# Shaping a minibinder for a winged helix transcriptional regulator

The target was a two-component transcriptional regulator of the winged helix family, from Betaproteobacteria. The binding site lay near the C-terminal end of the chain shown here.

Target sequence: MHILLIEDDLELGRALQAALKVDGLSSEWRRRAADAPRELDGSAFDCVLLDLSLPDGNGLELLARWRREGSSLPVIVITARSAVEDRLAGLDGGADDFVIKPFATAELISRIRAVLRRSARQASEVWTLGTLSIEPRRHVASLNGEPLELSPREFRLLLELAREPGAVVAKGVLAQKLEPLGDPVDFAAVEVHVSNLRRKIGGAMVHTVRGVGYMLVS

Starting design, a 94-residue minibinder: GAADDPDRKPEEYPWKYYKGNPRVLRFSVERKDGIFRAFVNKKLTNLPEEEAAAALATGAVKAAASRGIEANEDIEMEDKKRGDELIIEIRKKQ

Here is the predicted structure of the unmutated complex.
Amino acid sequence: MHILLIEDDLELGRALQAALKVDGLSSEWRRRAADAPRELDGSAFDCVLLDLSLPDGNGLELLARWRREGSSLPVIVITARSAVEDRLAGLDGGADDFVIKPFATAELISRIRAVLRRSARQASEVWTLGTLSIEPRRHVASLNGEPLELSPREFRLLLELAREPGAVVAKGVLAQKLEPLGDPVDFAAVEVHVSNLRRKIGGAMVHTVRGVGYMLVS
Amino acid sequence: GAADDPDRKPEEYPWKYYKGNPRVLRFSVERKDGIFRAFVNKKLTNLPEEEAAAALATGAVKAAASRGIEANEDIEMEDKKRGDELIIEIRKKQ
Repeated sequence: MHILLIEDDLELGRALQAALKVDGLSSEWRRRAADAPRELDGSAFDCVLLDLSLPDGNGLELLARWRREGSSLPVIVITARSAVEDRLAGLDGGADDFVIKPFATAELISRIRAVLRRSARQASEVWTLGTLSIEPRRHVASLNGEPLELSPREFRLLLELAREPGAVVAKGVLAQKLEPLGDPVDFAAVEVHVSNLRRKIGGAMVHTVRGVGYMLVS
Repeated sequence: GAADDPDRKPEEYPWKYYKGNPRVLRFSVERKDGIFRAFVNKKLTNLPEEEAAAALATGAVKAAASRGIEANEDIEMEDKKRGDELIIEIRKKQ
């Protein structure tokens, strides 16, 4: 499980990352709204911890943008002691939970696990594409009912192509999705992952558009 | 212009949905000398060039399929640029 933390306070941010790591949760930390990802759907994150008080704006505006763009990713709002109006604004803006400062890190971890459990119950979806079955939240795939052994990057590639079968996904988009924190991407790495995926699911399912990208067909 | 070309036929592709509102890629297609082509002026798409090419490629695949040209192992697809015009060719492999 990978957590996005948006919090400008250095001491709190460090303490939260350390507590998450002890509890077996990885995280990425941003200190400003401008540094947050533009889109949450298709990201590597499973939950967002969002402070409303950011140096470059109100975190509620960021949350509203993500929800307006269609994201259902769990968001827990972190807020200072405030009027009921701020809590209602957070909930009306689409937050899944909120935590009021000061808080025990154990309380926040408990709330994270609760929203993840609710999300996991909703994430029992199976994507079926001909002979291929994918369970996105469980990170499993099968071909003709037989489990596939995919590397994490191969699974992510399959997932990105399977979001809209028959739609061409640009190779630059795939590179960014597979290496979200890396240097500018070498398309050769994407080509290797595609070749490996073809070998495992069958070459007829993955189609190349030369100079552009790839698509999954069933 | 391209709108007046008797060989090019208009096509639309709902490229992306946001809260139920599709963004529509408007492009044109032709089938000539055994090659199916799709065309768009990249400056009119309001998309980065790479994303515009992917959207056009998707639209081309769908438009070709509606005309009986299925994307399969016997078919080759390629991006060919000419100035501000993005071109996706779909043809039988040699």

Two target segments formed the site, one around Val168 and Gly172, the other running from Ala204 to Met215. The binder rested its first helix on this largely nonpolar surface and ran its fourth strand alongside target Arg210. All structures and changes in binding described here were computed, not measured. Each variant was built on, and compared with, the best design so far, called the template.

## 1. Ala3→Pro and Glu73→Pro

Both mutations fell in binder loops. Ala3 had no lasting target contact, while Glu73 lay against target Ala204. With both prolines in, the binder was predicted to grip far more loosely than the template.

No reliable binding pose emerged. Proline restricts the backbone and may have distorted the loop at position 73, though neither mutation was tested alone.

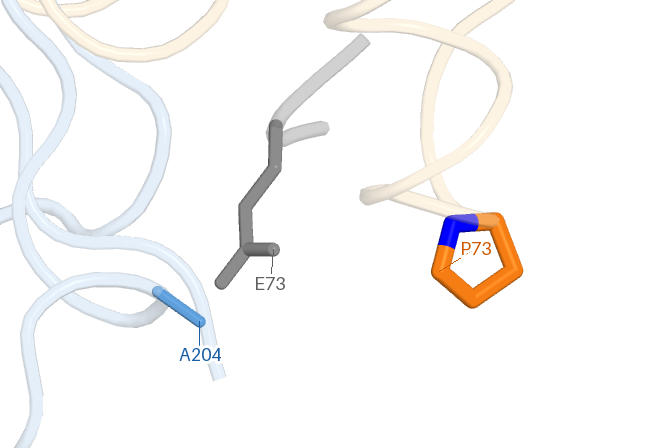
Glu73→Pro near target Ala204, overlaid on the template's pose, with the old side chain gray, the new one orange and the target blue. In every panel, a dashed line is a polar contact in that particular model; only those that persist from model to model count as bonds in the text.

## 2. Tyr18→Arg and Glu50→Tyr

Binder loop residue Tyr18 had no consistent partner. Glu50, in the first helix, touched target Ala170 and Gly172 and hydrogen-bonded to the Gly172 backbone. The modelled interface came out far worse than the template's.

The binder could not be placed with confidence. Losing the glutamate's hydrogen bond was one possible cause, but the arginine could also have contributed.

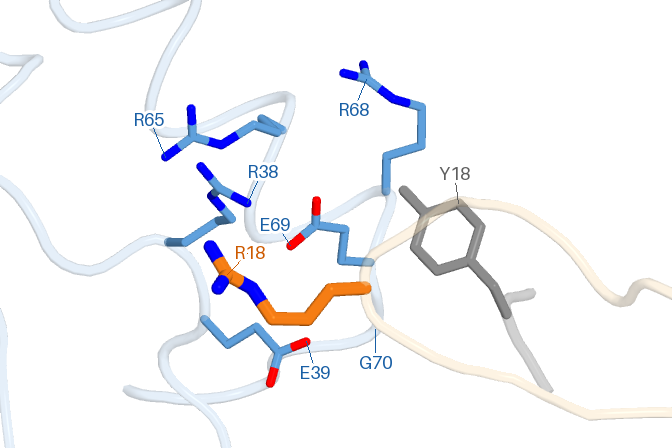
Tyr18→Arg overlaid on the template's pose, with target residues including Arg65, Arg68 and Glu69.

## 3. Glu50→Tyr and Glu51→Trp

In the binder's helix, Glu50 supplied the hydrogen bond to target Gly172, and its neighbour Glu51 only grazed target Val173. Much weaker binding was computed for this pair.

Again the pose was uncertain. The tyrosine shared with variant 2 cast suspicion on position 50, where a rigid ring probably could not stand in for a flexible carboxylate.

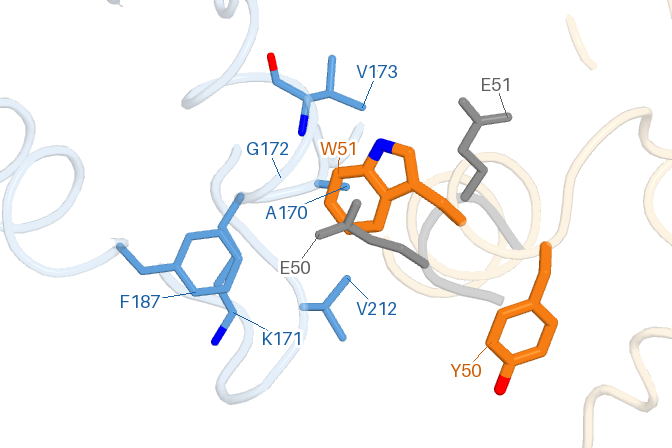
Glu50→Tyr and Glu51→Trp on the template's pose, near target Ala170, Lys171, Gly172 and Val173.

## 4. Glu50→Ala

This mutation trimmed the binder side chain that reached target Ala170 and Gly172 to a methyl group. With alanine in place, the binder was expected to bind less well than the template.

Ala50 scarcely reached Ala170, the hydrogen bond disappeared, and the pose shifted. This single change suggested that the glutamate helped hold the helix in position.

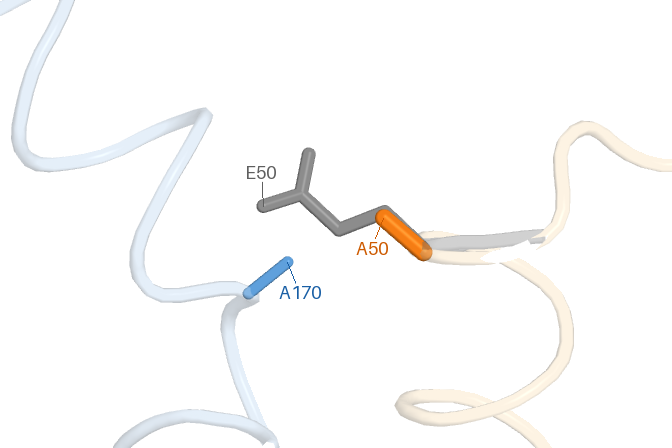
Glu50→Ala beside target Ala170, with the template overlaid on the new pose.

## 5. Tyr18→Arg and Glu51→Phe

Binder Tyr18 had no firm hold on the target, and Glu51 just brushed target Val173. Once both were replaced, the predicted grip was about as tight as before, and the template stayed.

Phe51 settled against Val173, but binder Ala54 lost contact with target Val168, perhaps cancelling any gain. Arg18 found no steady partner and seemed tolerated, which pointed further toward Tyr50 as the problem in variant 2.

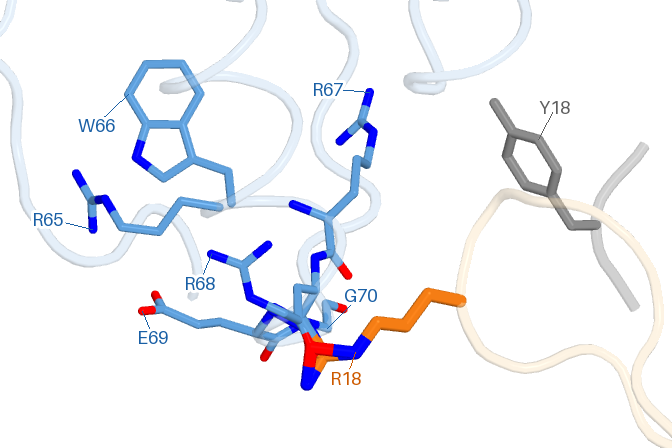
Tyr18→Arg with target Arg65 through Gly70, the template overlaid on the new pose.

## 6. Lys19→Asp

Lys19, in a binder loop, skimmed target Arg67, Arg68 and Gly70, outside the main site. The predicted interface was about equal to the template's, so the mutation was not kept.

Asp19 made no lasting contact. Elsewhere, binder Tyr18 met target Val173 and binder Glu78 formed a salt bridge with target Arg210, yet these additions brought no clear benefit.

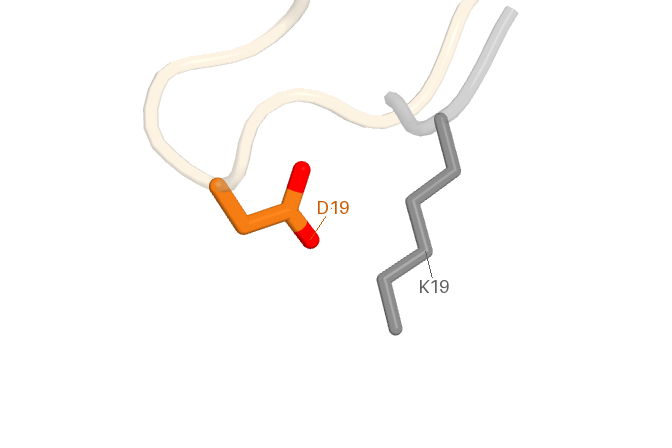
Lys19→Asp, with the template overlaid on the new pose and no target residue close enough to draw.

## 7. Thr58→Met and Asn72→Lys

Binder helix residue Thr58 sat against target Ala167 and hydrogen-bonded to the backbone of target Val168. Asn72, in a binder loop, lightly touched target His207. The calculation gave far weaker binding.

No dependable pose was found. Methionine is longer than threonine and lacks its hydroxyl, so it may have both crowded the site and removed an anchor. The lysine's share remained unknown.

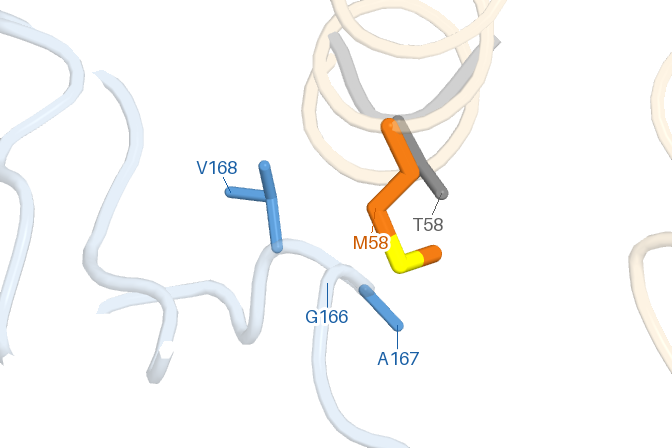
Thr58→Met on the template's pose, beside target Gly166, Ala167 and Val168.

## 8. Tyr18→Asp and Ala57→Met

Binder Tyr18 lacked a stable contact, whereas Ala57 in the helix nestled against target Val168 and Val209. With these mutations, the binder was predicted to bind far worse.

The model offered no convincing placement. Alanine lets a helix approach a surface closely, and methionine probably needed more room than the valines allowed, although Asp18 could not be cleared of blame.

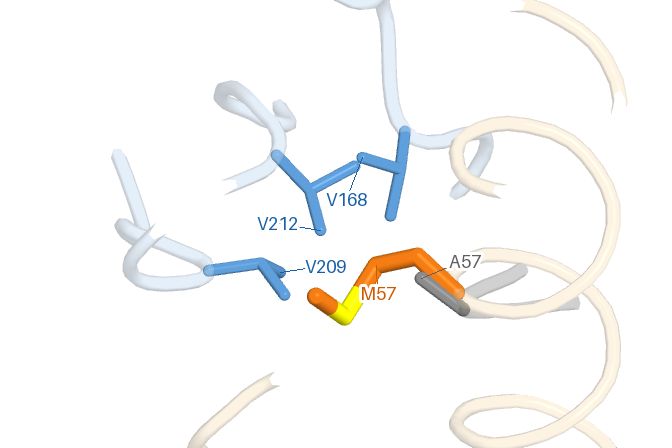
Ala57→Met on the template's pose, among target Val168, Val209 and Val212.

## 9. Glu51→Leu and Ile88→Asn

Binder Glu51 had a glancing contact with target Val173, as did Ile88, in the binder's fifth strand, with target Val209 and Val212. The variant was expected to hold the target far more loosely than the template.

Its pose was unresolved. Since position 51 had accepted phenylalanine, Asn88 was the likelier cause: a polar amide in place of isoleucine could have disturbed the binder's own hydrophobic packing.

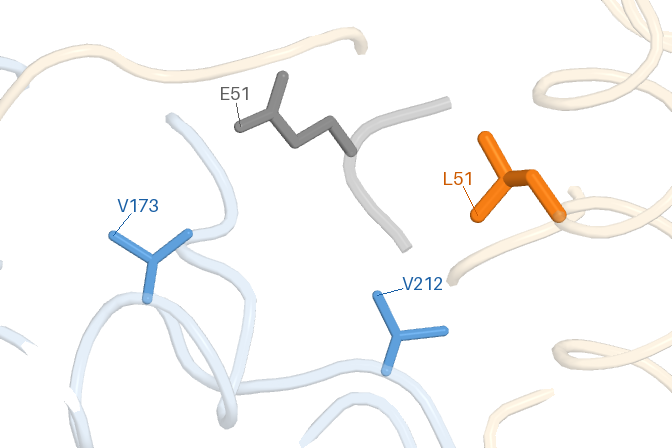
Glu51→Leu on the template's pose, with target Val173 and Val212.

## 10. Trp15→Phe and Ala71→Ile

Trp15, in the binder's first strand, made no regular target contact. Binder loop residue Ala71 only just reached target His207 and Met215. The modelled interface improved, and this variant replaced the starting design as the template.

Ile71 now packed against His207, while Phe15 stayed off the interface. The larger branched side chain plausibly filled space that alanine had left open, though an indirect effect of Phe15 was also possible.

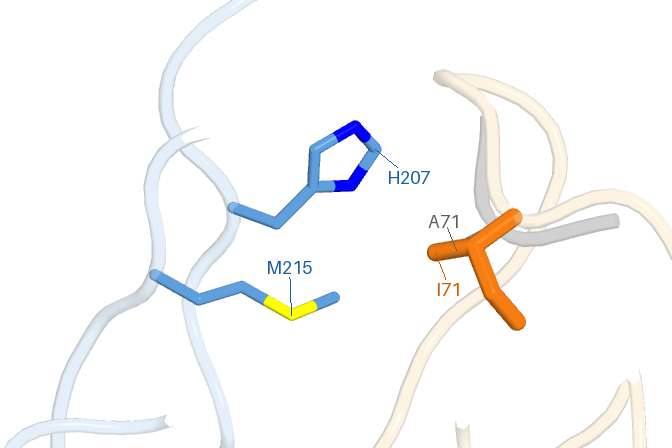
Ala71→Ile beside target His207 and Met215.

## 11. Ala54→Trp

Ala54, on the binder helix's contact face, lay against target Val168 and Ala170. Computed binding fell sharply with tryptophan there, and the template was retained.

No trustworthy pose remained. The bulky indole most likely could not fit between helix and target, echoing the suspected crowding at position 57.

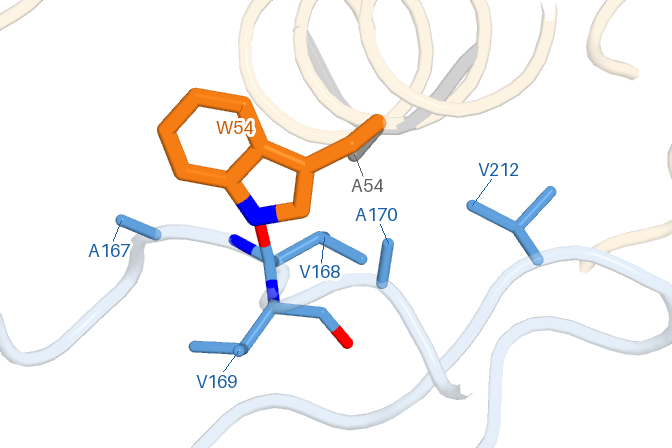
Ala54→Trp on the template's pose, with target Ala167 through Ala170 and Val212.

## 12. Ala52→Leu

Ala52 belonged to the same binder helix but had no persistent target contact. With leucine in place, the binder was predicted to bind better, and it became the template.

Leu52 did not engage the target either, so contacts did not explain the gain. It may have steadied the helix within the binder's fold.

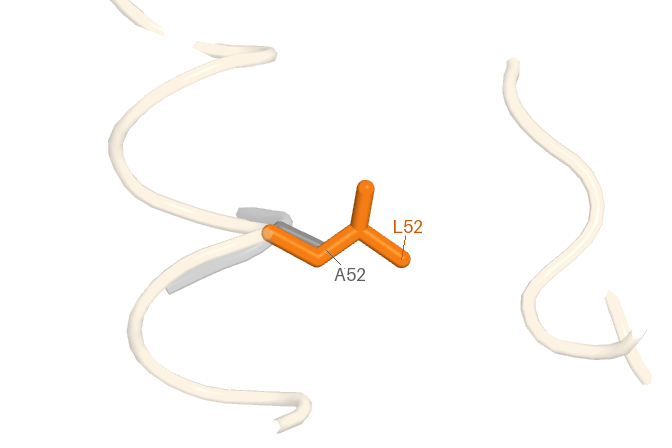
Ala52→Leu, with no target residue near enough to show.

## 13. Tyr17→Asp and Asp79→Leu

Binder Tyr17, in the first strand, had no steady partner. Asp79, in the fourth, shared a backbone hydrogen bond with target Arg210 and rested on target Gly211 and Val212. The predicted grip tightened, and both mutations entered the template.

Leu79 kept the same contacts, Asp17 gained none, and binder Ala54 lost its packing against target Ala170. Leucine probably suited the nonpolar patch better than a carboxylate, which is costly to strip of water, but the two mutations were not separated.

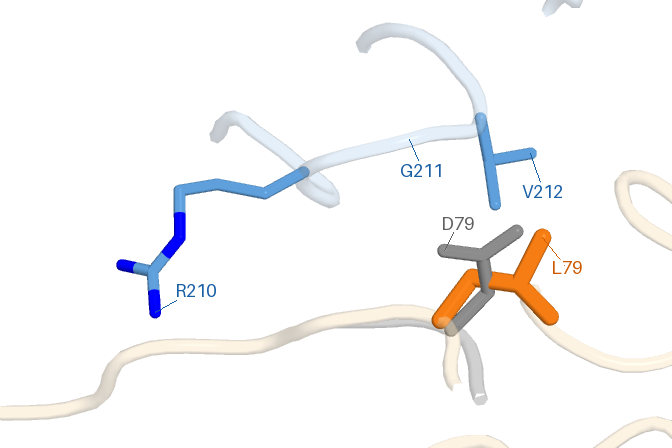
Asp79→Leu against target Arg210, Gly211 and Val212.

## 14. Glu50→Tyr and Val61→Met

In the template's helix, Glu50 touched target Ala170 and bonded to the Gly172 backbone, while Val61 met target Met215. The interface was predicted to be worse, and neither mutation was kept.

Tyr50 leaned on target Val173 and made no hydrogen bond to Gly172. Met61 retained Met215 and also reached target Gly166. The new packing apparently failed to repay the lost bond, consistent with every earlier replacement of Glu50.

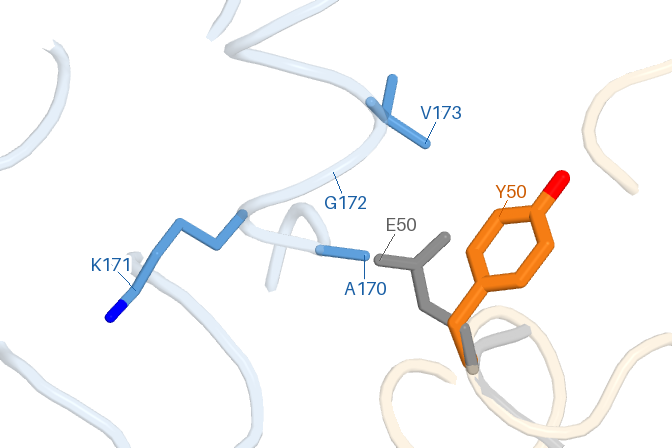
Glu50→Tyr beside target Ala170, Lys171, Gly172 and Val173.

## 15. Ser66→Glu

Ser66, in the binder's first helix, had no sustained contact with the target. Computed binding was essentially unaltered, so the template stood.

Glu66 also stayed clear of the interface, which probably explained why the added charge mattered little.

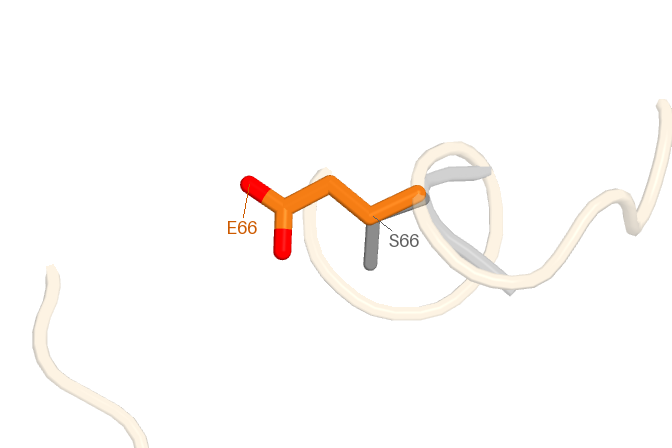
Ser66→Glu, with no target residue within drawing range.

## 16. Ala3→Glu and Thr45→Val

Neither of these binder loop residues consistently touched the target. With both mutations in place, the binder was expected to bind about as well as the template, which was left unchanged.

Glu3 and Val45 picked up no lasting contacts, suggesting that these positions had little direct bearing on the site.

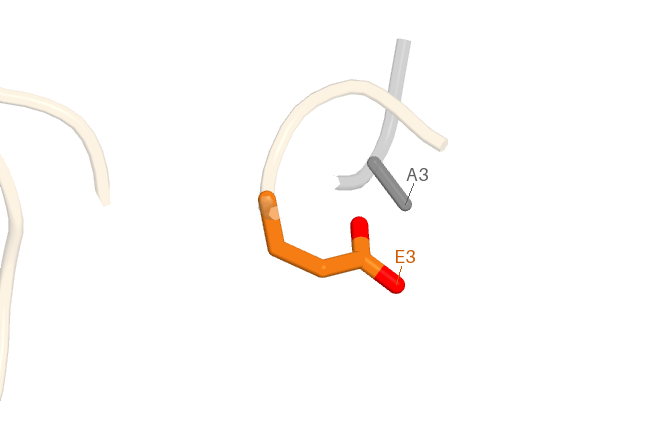
Ala3→Glu, with no target residue close enough to appear.

## What the predictions favored

The best design overall was variant 13, carrying Trp15→Phe, Tyr17→Asp, Ala52→Leu, Ala71→Ile and Asp79→Leu. Its predicted binding was far better than the starting design's, and its interface was modelled with confidence.

Final sequence: GAADDPDRKPEEYPFKDYKGNPRVLRFSVERKDGIFRAFVNKKLTNLPEEELAAALATGAVKAAASRGIEINEDIEMELKKRGDELIIEIRKKQ

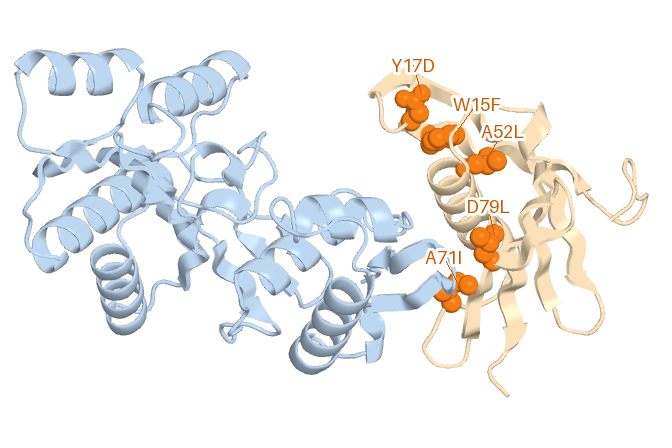
The final complex, with the target pale blue, the binder pale orange and the side chains that differ from the start as orange spheres.

Along the binder's helix, the predictions favored compact side chains accompanied by polar anchors. Glu50 and Thr58 hydrogen-bonded to the target backbone at Gly172 and Val168. Ala53 fitted against target Val212, Ala57 against Val168 and Val209, and Val61 against Met215. Alanine was also much preferred to tryptophan at binder position 54.

On the fourth strand, binder Met77 and Leu79 made backbone hydrogen bonds with target Arg210 while laying nonpolar side chains on the target, Met77 over Val209 and Met215, and Leu79 over Gly211 and Val212. The binder's acidic Glu76 and Glu78 formed salt bridges with that same arginine. Around the edge, binder Tyr18, Ile71 and Glu73 packed against target Val173, His207 and Ala204, respectively.

The models therefore favored keeping the anchors and strand pairing, with acidic residues facing target Arg210 and moderately sized hydrophobic ones at binder positions 71 and 79, though each of those last two arrived with another mutation. Leucine at 52 helped from outside the interface. The clearest things to avoid were removing Glu50 and adding bulk at 54. Paired mutations also cautioned against methionine at 57 or 58, proline at 73 and a polar residue at 88.